# Fitting a minibinder to a Streptomyces DUF4232 protein

The target is a DUF4232 domain-containing protein from Streptomyces: MSGGKTKPCTSGDVKVAETRQAALRPPGTGTGAAVVAVANVSKGTCTLQGFPTVAGAGNGSPDKNVPLATTHSGSAATVSLAPGARAWTKLTFVNVQGEADGYCVSGATPASFPTLVVGIPGAGAHQTALDDGVFALCDNKATVTAYSATKPS

The starting design is a helical minibinder of 89 residues: GREEIERRLKELFDEIVRLGEAGDREGARRVADEFARIAVEELDKEERRSILSYGFDKDPAIARNPGYVRLLQRFAILEQRARRRRARR

The two are predicted to dock like this:
């Protein structure tokens, strides 16, 4: 181990800068996707590596959050974040379908959350909301990518 | 005025929750649609989110209440329609 290497980001070093519906989503499958951008808001470069945790939330109180089961897509590489730089994760989930009455193809009861709390490896949990919608999903689970310096589509 | 609208919306929200808990899915849906109609006219996006978050924090099981689910979907649809109209101009 080396004390001269760039330090991991801590909870004060980063914030969720943005959460938006993904620009590209799988067509015709009832699949939703959201992209979470995390920014280094400190004055020093720090690193992170890993996958988000995700919970449905209201105001983000830990005892009220509803954890989602996550499946990891891909592998995690270390991301070095200079001040102001961003890392991204993409969350993919089965949407609640139907405009008149919401339903899940699986037969599960749909769930909706006004916000999410996402975990950032080594840097704690951070509340976020979709800038352009609300989270409505099936089966309380999502597939997540590792945090990456490359913005997903 | 505004105080009357807020009182009305609170009453509708409480009714949505009650009907959903009672298993009256159609009733919860109807009241959710009425709530959404009023809320889109009278509240901004942050005010709507605040009401939804407050309800969730009182009882997170509401996330699966069919009226609450319906309401959030109505807001998402209305927000996307509004975004399209602004982007057009």
């Amino acid at each position: 181990m080396s004390g001269g290497k760039t330090k991991p980001c801590t909870s004060g070093d980063v914030k969720v800068a943005e959460t938006r519906q993904a620009a590209l989503r799988p067509p015709g499958t009832g699949t939703g996707a959201a992209v979470v951008a995390v920014a280094n808001v400190s004055k020093g470069t720090c690193t992170l590596q890993g996958f988000p945790t995700v919970a449905g939330a209201g105001n983000g109180s830990p005892d009220k959050n509803v954890p989602l089961a996550t499946t990891h897509s891909g592998s995690a590489a270390t991301v070095s974040l200079a001040p102001g730089a961003r890392a991204w994760t993409k969350l993919t989930f089965v949407n609640v379908q139907g405009e008149a009455d919401g339903y899940c193809v699986s037969g599960a009861t749909p769930a909706s959350f006004p916000t999410l709390v996402v975990g950032i490896p080594g840097a704690g949990a951070h509340q976020t909301a979709l800038d352009d919608g609300v989270f409505a999903l099936c089966d309380n689970k999502a597939t997540v990518t590792a945090y990456s310096a490359t913005k997903p589509s | 005025g505004r105080e009357e609208i807020e009182r009305r919306l609170k009453e509708l929200f409480d009714e949505i929750v009650r009907l959903g808990e009672a298993g009256d899915r159609e009733g919860a849906r109807r009241v959710a649609d009425e709530f959404a109609r009023i809320a889109v006219e009278e509240l901004d996006k942050e005010e709507r989110r605040s009401i939804l978050s407050y309800g969730f924090d009182k009882d997170p099981a509401i996330a699966r209440n069919p009226g609450y689910v319906r309401l959030l979907q109505r807001f998402a649809i209305l927000e996307q329609r509004a975004r399209r109209r602004r982007a057009r101009r």

The site centers on target Ser112, Phe113, Pro114 and Val134. Around them lie the target's Gly58–Lys64 loop and acidic loops near Asp101 and Asp131. All structures and binding effects here are modeled, and none has been tested experimentally. Each design alters the best binder so far, called the parent.

## The central patch and its rim

The first design changes aspartate 57 to asparagine, arginine 70 to isoleucine and leucine 72 to methionine. Asp57 hydrogen-bonds to target Asn59, Arg70 bonds to the backbone of target Glu99, and Leu72 covers the central patch. Predicted affinity rises, and this becomes the parent. Met72 covers the same patch, Ile70 meets target Asp101, and Asn57 only grazes target Lys64. Binder Gln73 gains a bond to the target's Gly98 backbone, which may help, but no single substitution can be credited.

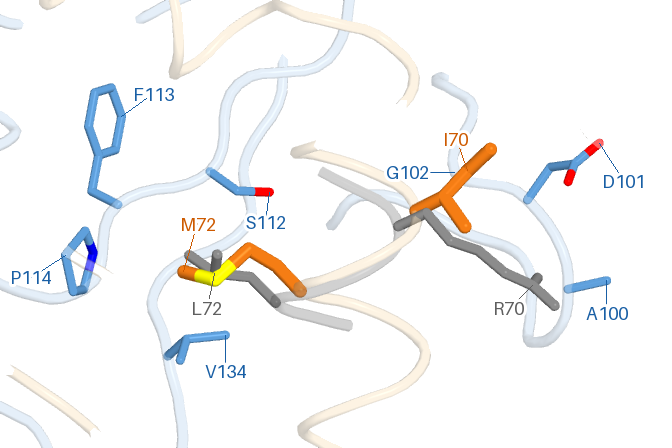
Leucine 72 to methionine and arginine 70 to isoleucine, with old side chains gray, new ones orange, and target residues, including Asp101 and Phe113, blue. Each close-up shows one of several predicted models, with close polar atoms joined by dashes; the text counts only contacts that most of the models share.

Next come alanine 63 to methionine and glutamate 79 to tyrosine. Ala63 rests on target Phe113 and shares a backbone hydrogen bond with Ser112, while Glu79 skims target Gly133. Predicted affinity falls sharply. Met63 adds contacts with target Val66 and Ala111, and Tyr79 reaches target Asp132, but binder Lys45 loses its bond to target Asp131. The added bulk may shift the binder's seating.

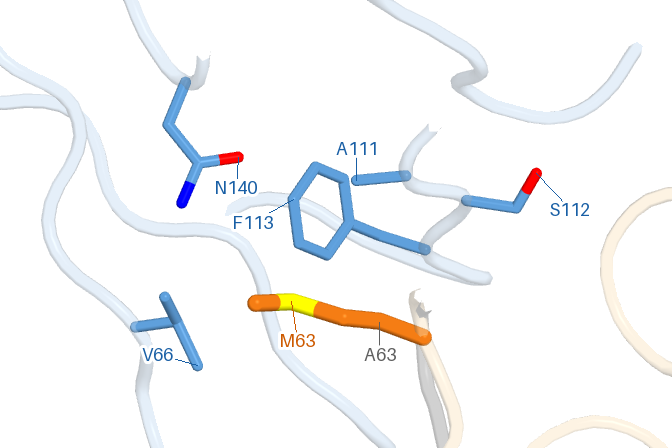
Alanine 63 to methionine beside target Val66, Ala111 and Phe113.

Serine 53 to aspartate is paired with isoleucine 70 to arginine, replacing residues that touch target Gly58 and Asp101, respectively. This is a much poorer predicted binder, with no reliable placement on the target. A charge may be hard to accommodate against Gly58, though the reversal at 70 could also contribute.

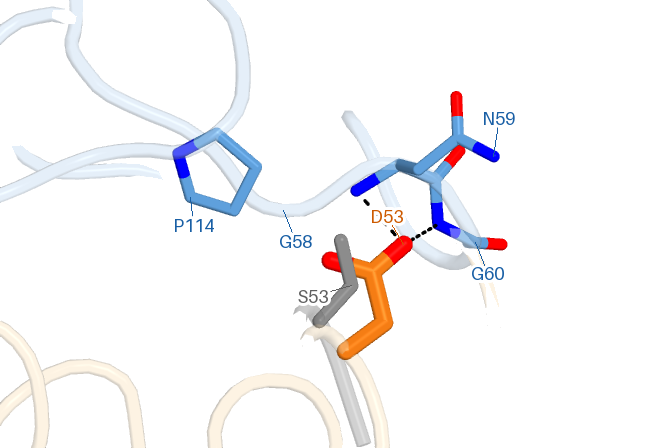
Serine 53 to aspartate near target Gly58 and Asn59.

Another design combines lysine 45 to histidine, leucine 52 to isoleucine and arginine 64 to isoleucine. On the target, the lysine bonds to the Asp131 backbone, the leucine brushes Pro114, and the arginine lies against Thr109 and Ala111. Predicted affinity is lower. The replacements keep those partners, but binder Met72 loses target Phe113 and Pro114, so looser central packing may be the cost.

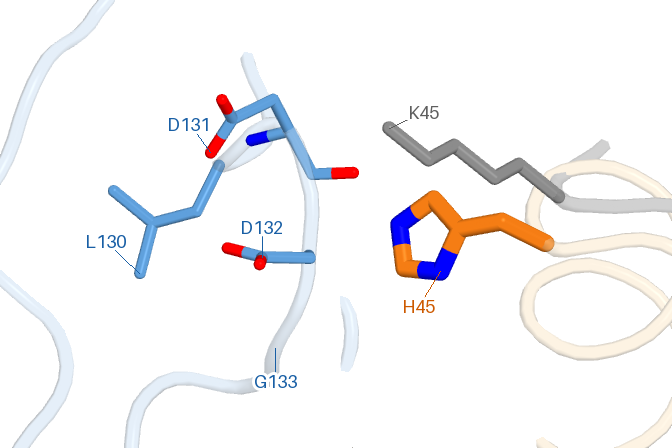
Lysine 45 to histidine beside target Asp131 and Asp132.

Serine 50 to asparagine alters a residue with no consistent target contact. Predicted affinity is about the same, and the parent stays. Asn50 hardly reaches target Asn59, probably too little contact to matter.

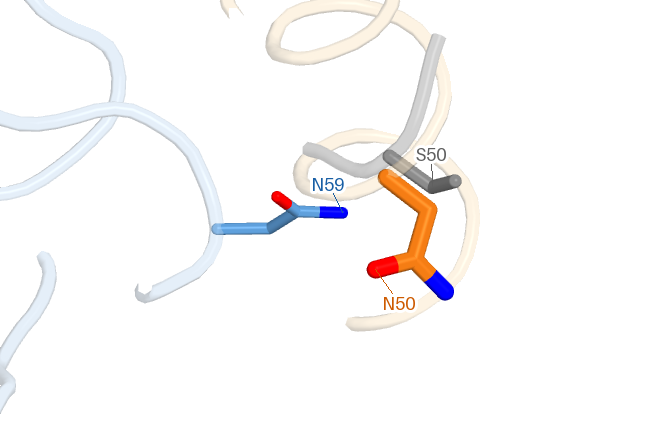
Serine 50 to asparagine near target Asn59.

Arginine 29 to leucine, arginine 49 to phenylalanine and isoleucine 77 to tyrosine come together. Arg29 forms a salt bridge with target Asp101, Arg49 lies on target Thr115 and Ala129, and Ile77 touches target Glu99. The combination is predicted to diminish binding. Tyr77 keeps its partner, but the salt bridge and the Thr115 contact disappear. A rigid ring may fit position 49 less well than a flexible chain, although its effect is not isolated.

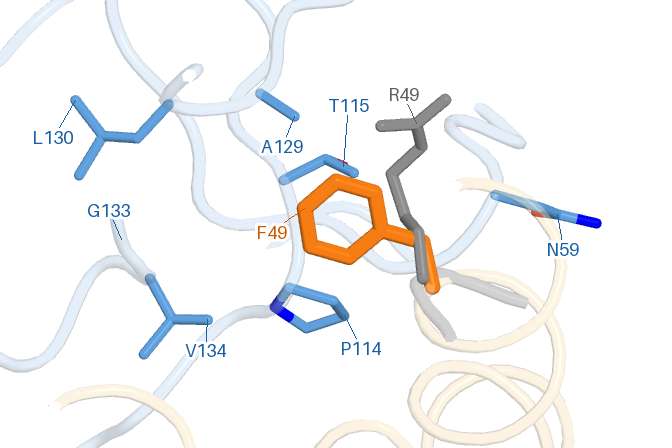
Arginine 49 to phenylalanine near target Thr115 and Ala129.

## Along the Phe113 strand

Alanine 63 to serine adds a hydroxyl to the residue touching target Ser112 and Phe113. Predicted affinity holds roughly steady, and the substitution is not kept. Ser63 preserves both contacts, presumably because it remains small and the hydrogen bond uses only backbone atoms.

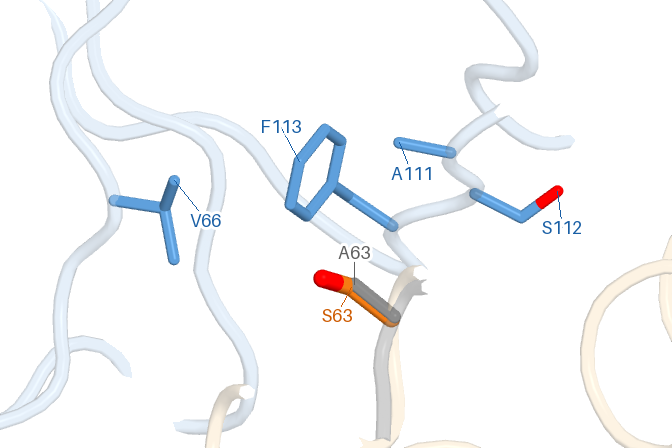
Alanine 63 to serine beside target Ser112 and Phe113.

The next design makes three substitutions: arginine 49 to phenylalanine, alanine 63 to phenylalanine and methionine 72 to asparagine. The old residues touch target Thr115 and Ala129, the Phe113 strand, and the central patch, respectively. Predicted affinity is far lower, and no dependable bound arrangement emerges. Crowding by the rings and a polar amide on a largely nonpolar patch are both plausible causes.

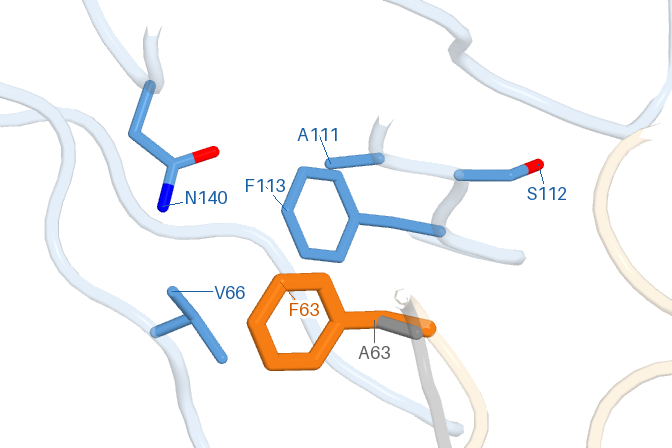
Alanine 63 to phenylalanine near target Val66, Ser112 and Phe113.

Phenylalanine 56 to methionine replaces a ring lying against target Ala57, Gly58 and Phe113. The result is a better predicted binder and the new parent. Met56 keeps those contacts and adds target Pro114, while binder Ser50 and Ser53 gain hydrogen bonds to target Asn59. The slimmer, flexible side chain probably lets its helix settle against the loop.

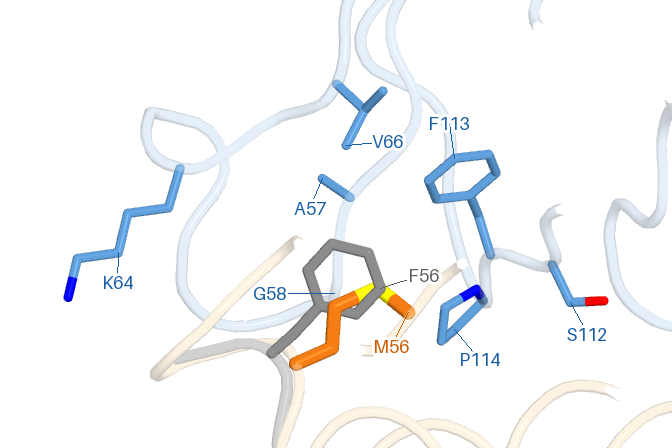
Phenylalanine 56 to methionine among target Ala57, Gly58, Phe113 and Pro114.

## The Asn59 loop

Serine 53 to valine replaces a residue that now touches target Gly58 and bonds to both the backbone and side chain of Asn59. Predicted affinity falls steeply. Val53 still touches the loop and reaches target Pro114, but its side chain cannot hydrogen-bond, and binder Ser50 also loses its bond. Together with the aspartate design, this suggests that the position suits a small, neutral, polar residue.

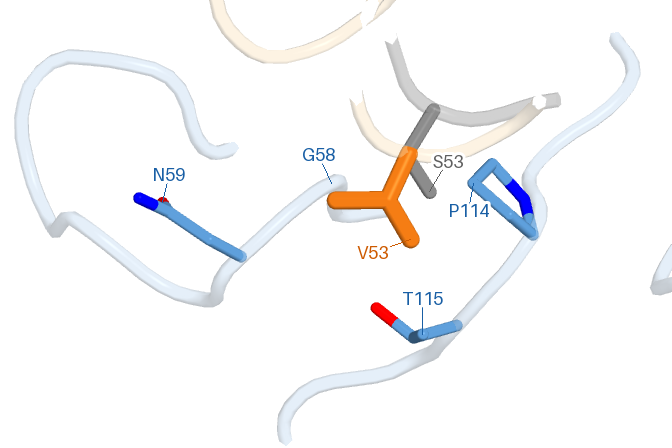
Serine 53 to valine beside target Gly58, Asn59 and Pro114.

Asparagine 57 to glutamate is combined with lysine 58 to aspartate and arginine 64 to histidine. In this parent, Asn57 hydrogen-bonds along target Asn59, Gly60 and Ser61, Lys58 grazes target Lys64, and Arg64 touches target Thr109 and Ala111. The design is a poorer predicted binder. His64 gains a bond to target Asn140, but Glu57 merely rests against Asn59. Losing the bonds to the loop is a likely reason.

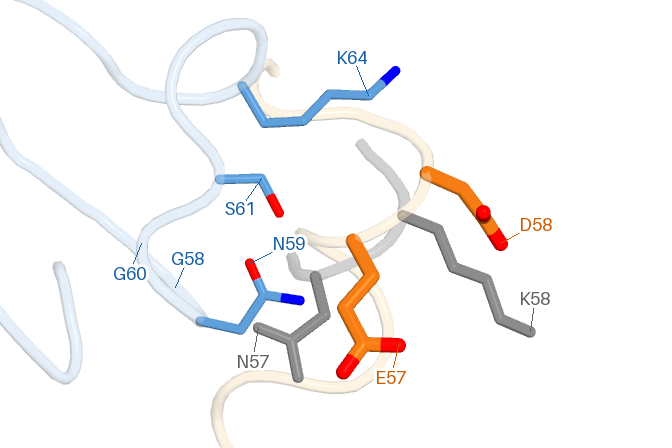
Asparagine 57 to glutamate and lysine 58 to aspartate near target Asn59, Ser61 and Lys64.

Arginine 29 to lysine and arginine 49 to methionine follow. Arg29 pairs with target Asp101, while Arg49 touches target Asn59, Thr115 and Ala129 and bonds to the Leu130 backbone. Predicted affinity is essentially unchanged, so the parent stays. Met49 lies on target Asn59 and Pro114, and the salt bridge and several bonds to the Asn59 side chain vanish. Either these are dispensable, or the new packing and a bond from binder Lys45 to target Leu130 compensate.

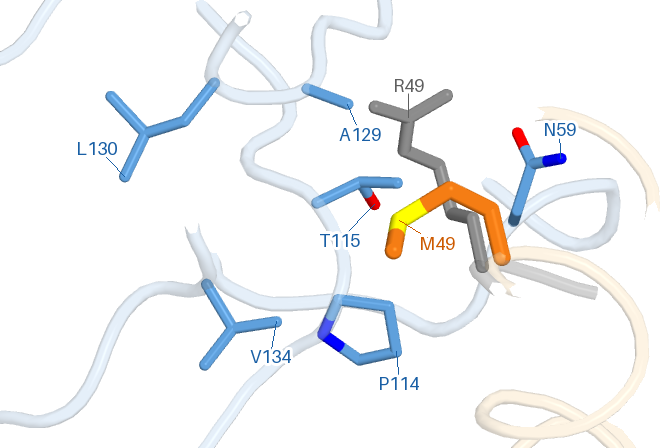
Arginine 49 to methionine near target Asn59, Pro114 and Thr115.

## Val134 and the flanking loops

Alanine 63 to serine returns alongside phenylalanine 75 to tyrosine. Ala63 sits against target Ser112 and Phe113, whereas Phe75 has no lasting target contact. The pair is predicted to boost binding, and both are carried forward. Ser63 keeps alanine's contacts, and Tyr75 meets target Val134. Since serine alone makes little difference in an earlier parent, the tyrosine is the likelier contributor.

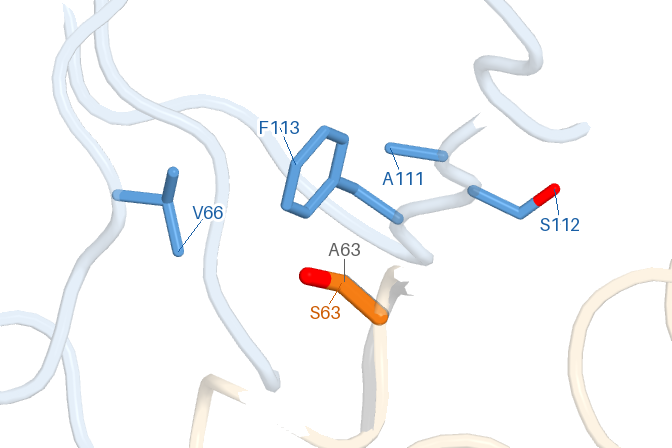
Alanine 63 to serine with target Ala111, Ser112 and Phe113.

Glutamine 73 to histidine changes a residue that touches target Val96 and Gly102 and bonds to the Gly98 backbone. Predicted affinity falls. His73 retains the bond but trades target Val96 for Asp101, and binder Val69 loses target Gly102. The ring may follow this loop less closely than flexible glutamine does.

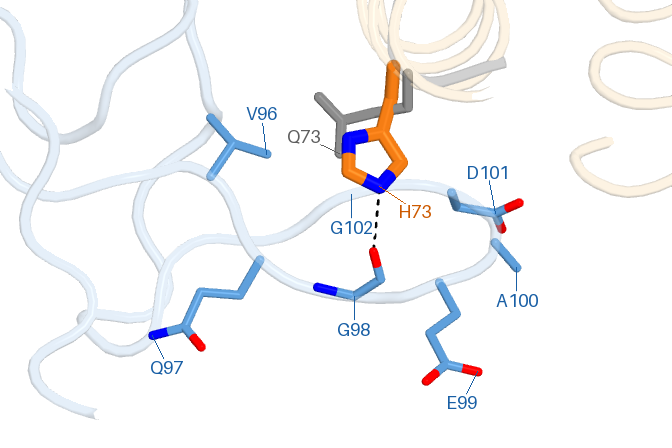
Glutamine 73 to histidine among target Val96, Gly98, Asp101 and Gly102.

Arginine 49 to proline comes with leucine 52 to tyrosine. Arg49 spans target Asn59, Thr115, Ala129 and Leu130, while Leu52 lightly touches target Pro114 and Val134. Predicted affinity is much lower. Pro49 makes no sustained contact, Tyr52 only skims Pro114, and binder Ser50 and Ser53 lose their bonds to Asn59. Proline lacks a backbone amide hydrogen and may distort the helix, though the tyrosine could share responsibility.

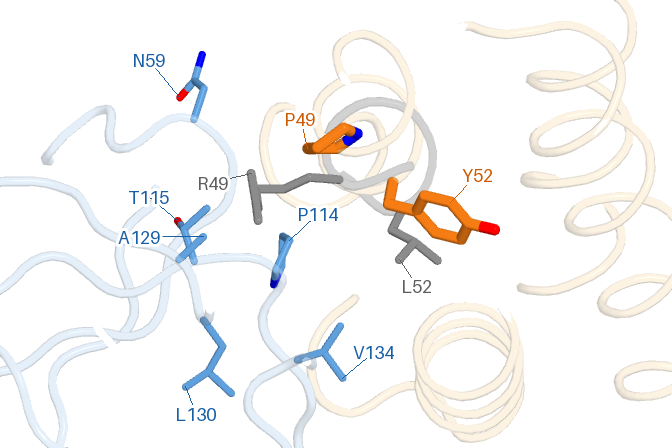
Arginine 49 to proline and leucine 52 to tyrosine near target Asn59, Pro114 and Ala129.

## The whole interface

The best design, a far better predicted binder than the start, carries Met56, Asn57, Ser63, Ile70, Met72 and Tyr75: GREEIERRLKELFDEIVRLGEAGDREGARRVADEFARIAVEELDKEERRSILSYGMNKDPAISRNPGYVILMQRYAILEQRARRRRARR

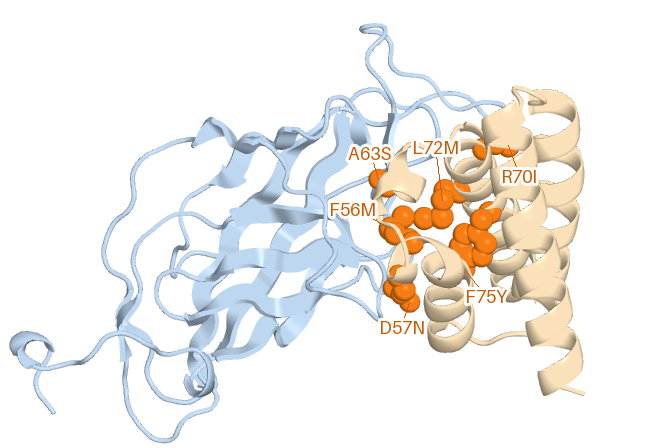
The final complex, with the target pale blue, the binder pale orange and side chains that differ from the start as orange spheres.

The predictions favor flexible nonpolar side chains over target Phe113 and Pro114, supplied by methionine at binder positions 56 and 72, with Tyr75 probably extending the packing at target Val134. Beside this core, they favor neutral polar residues that bond to the target's loop backbones: Ser53 and Asn57 at the Asn59 loop, and Gln73 at Gly98. Binder position 63 appears to suit alanine or serine, and position 49 a long, flexible chain such as arginine or methionine.

Single substitutions argue against valine at 53, histidine at 73 and keeping phenylalanine at 56. With less certainty, the combined designs argue against bulk at 63, negative charge at 53 or 57, a short polar residue at 72, and phenylalanine or proline at 49.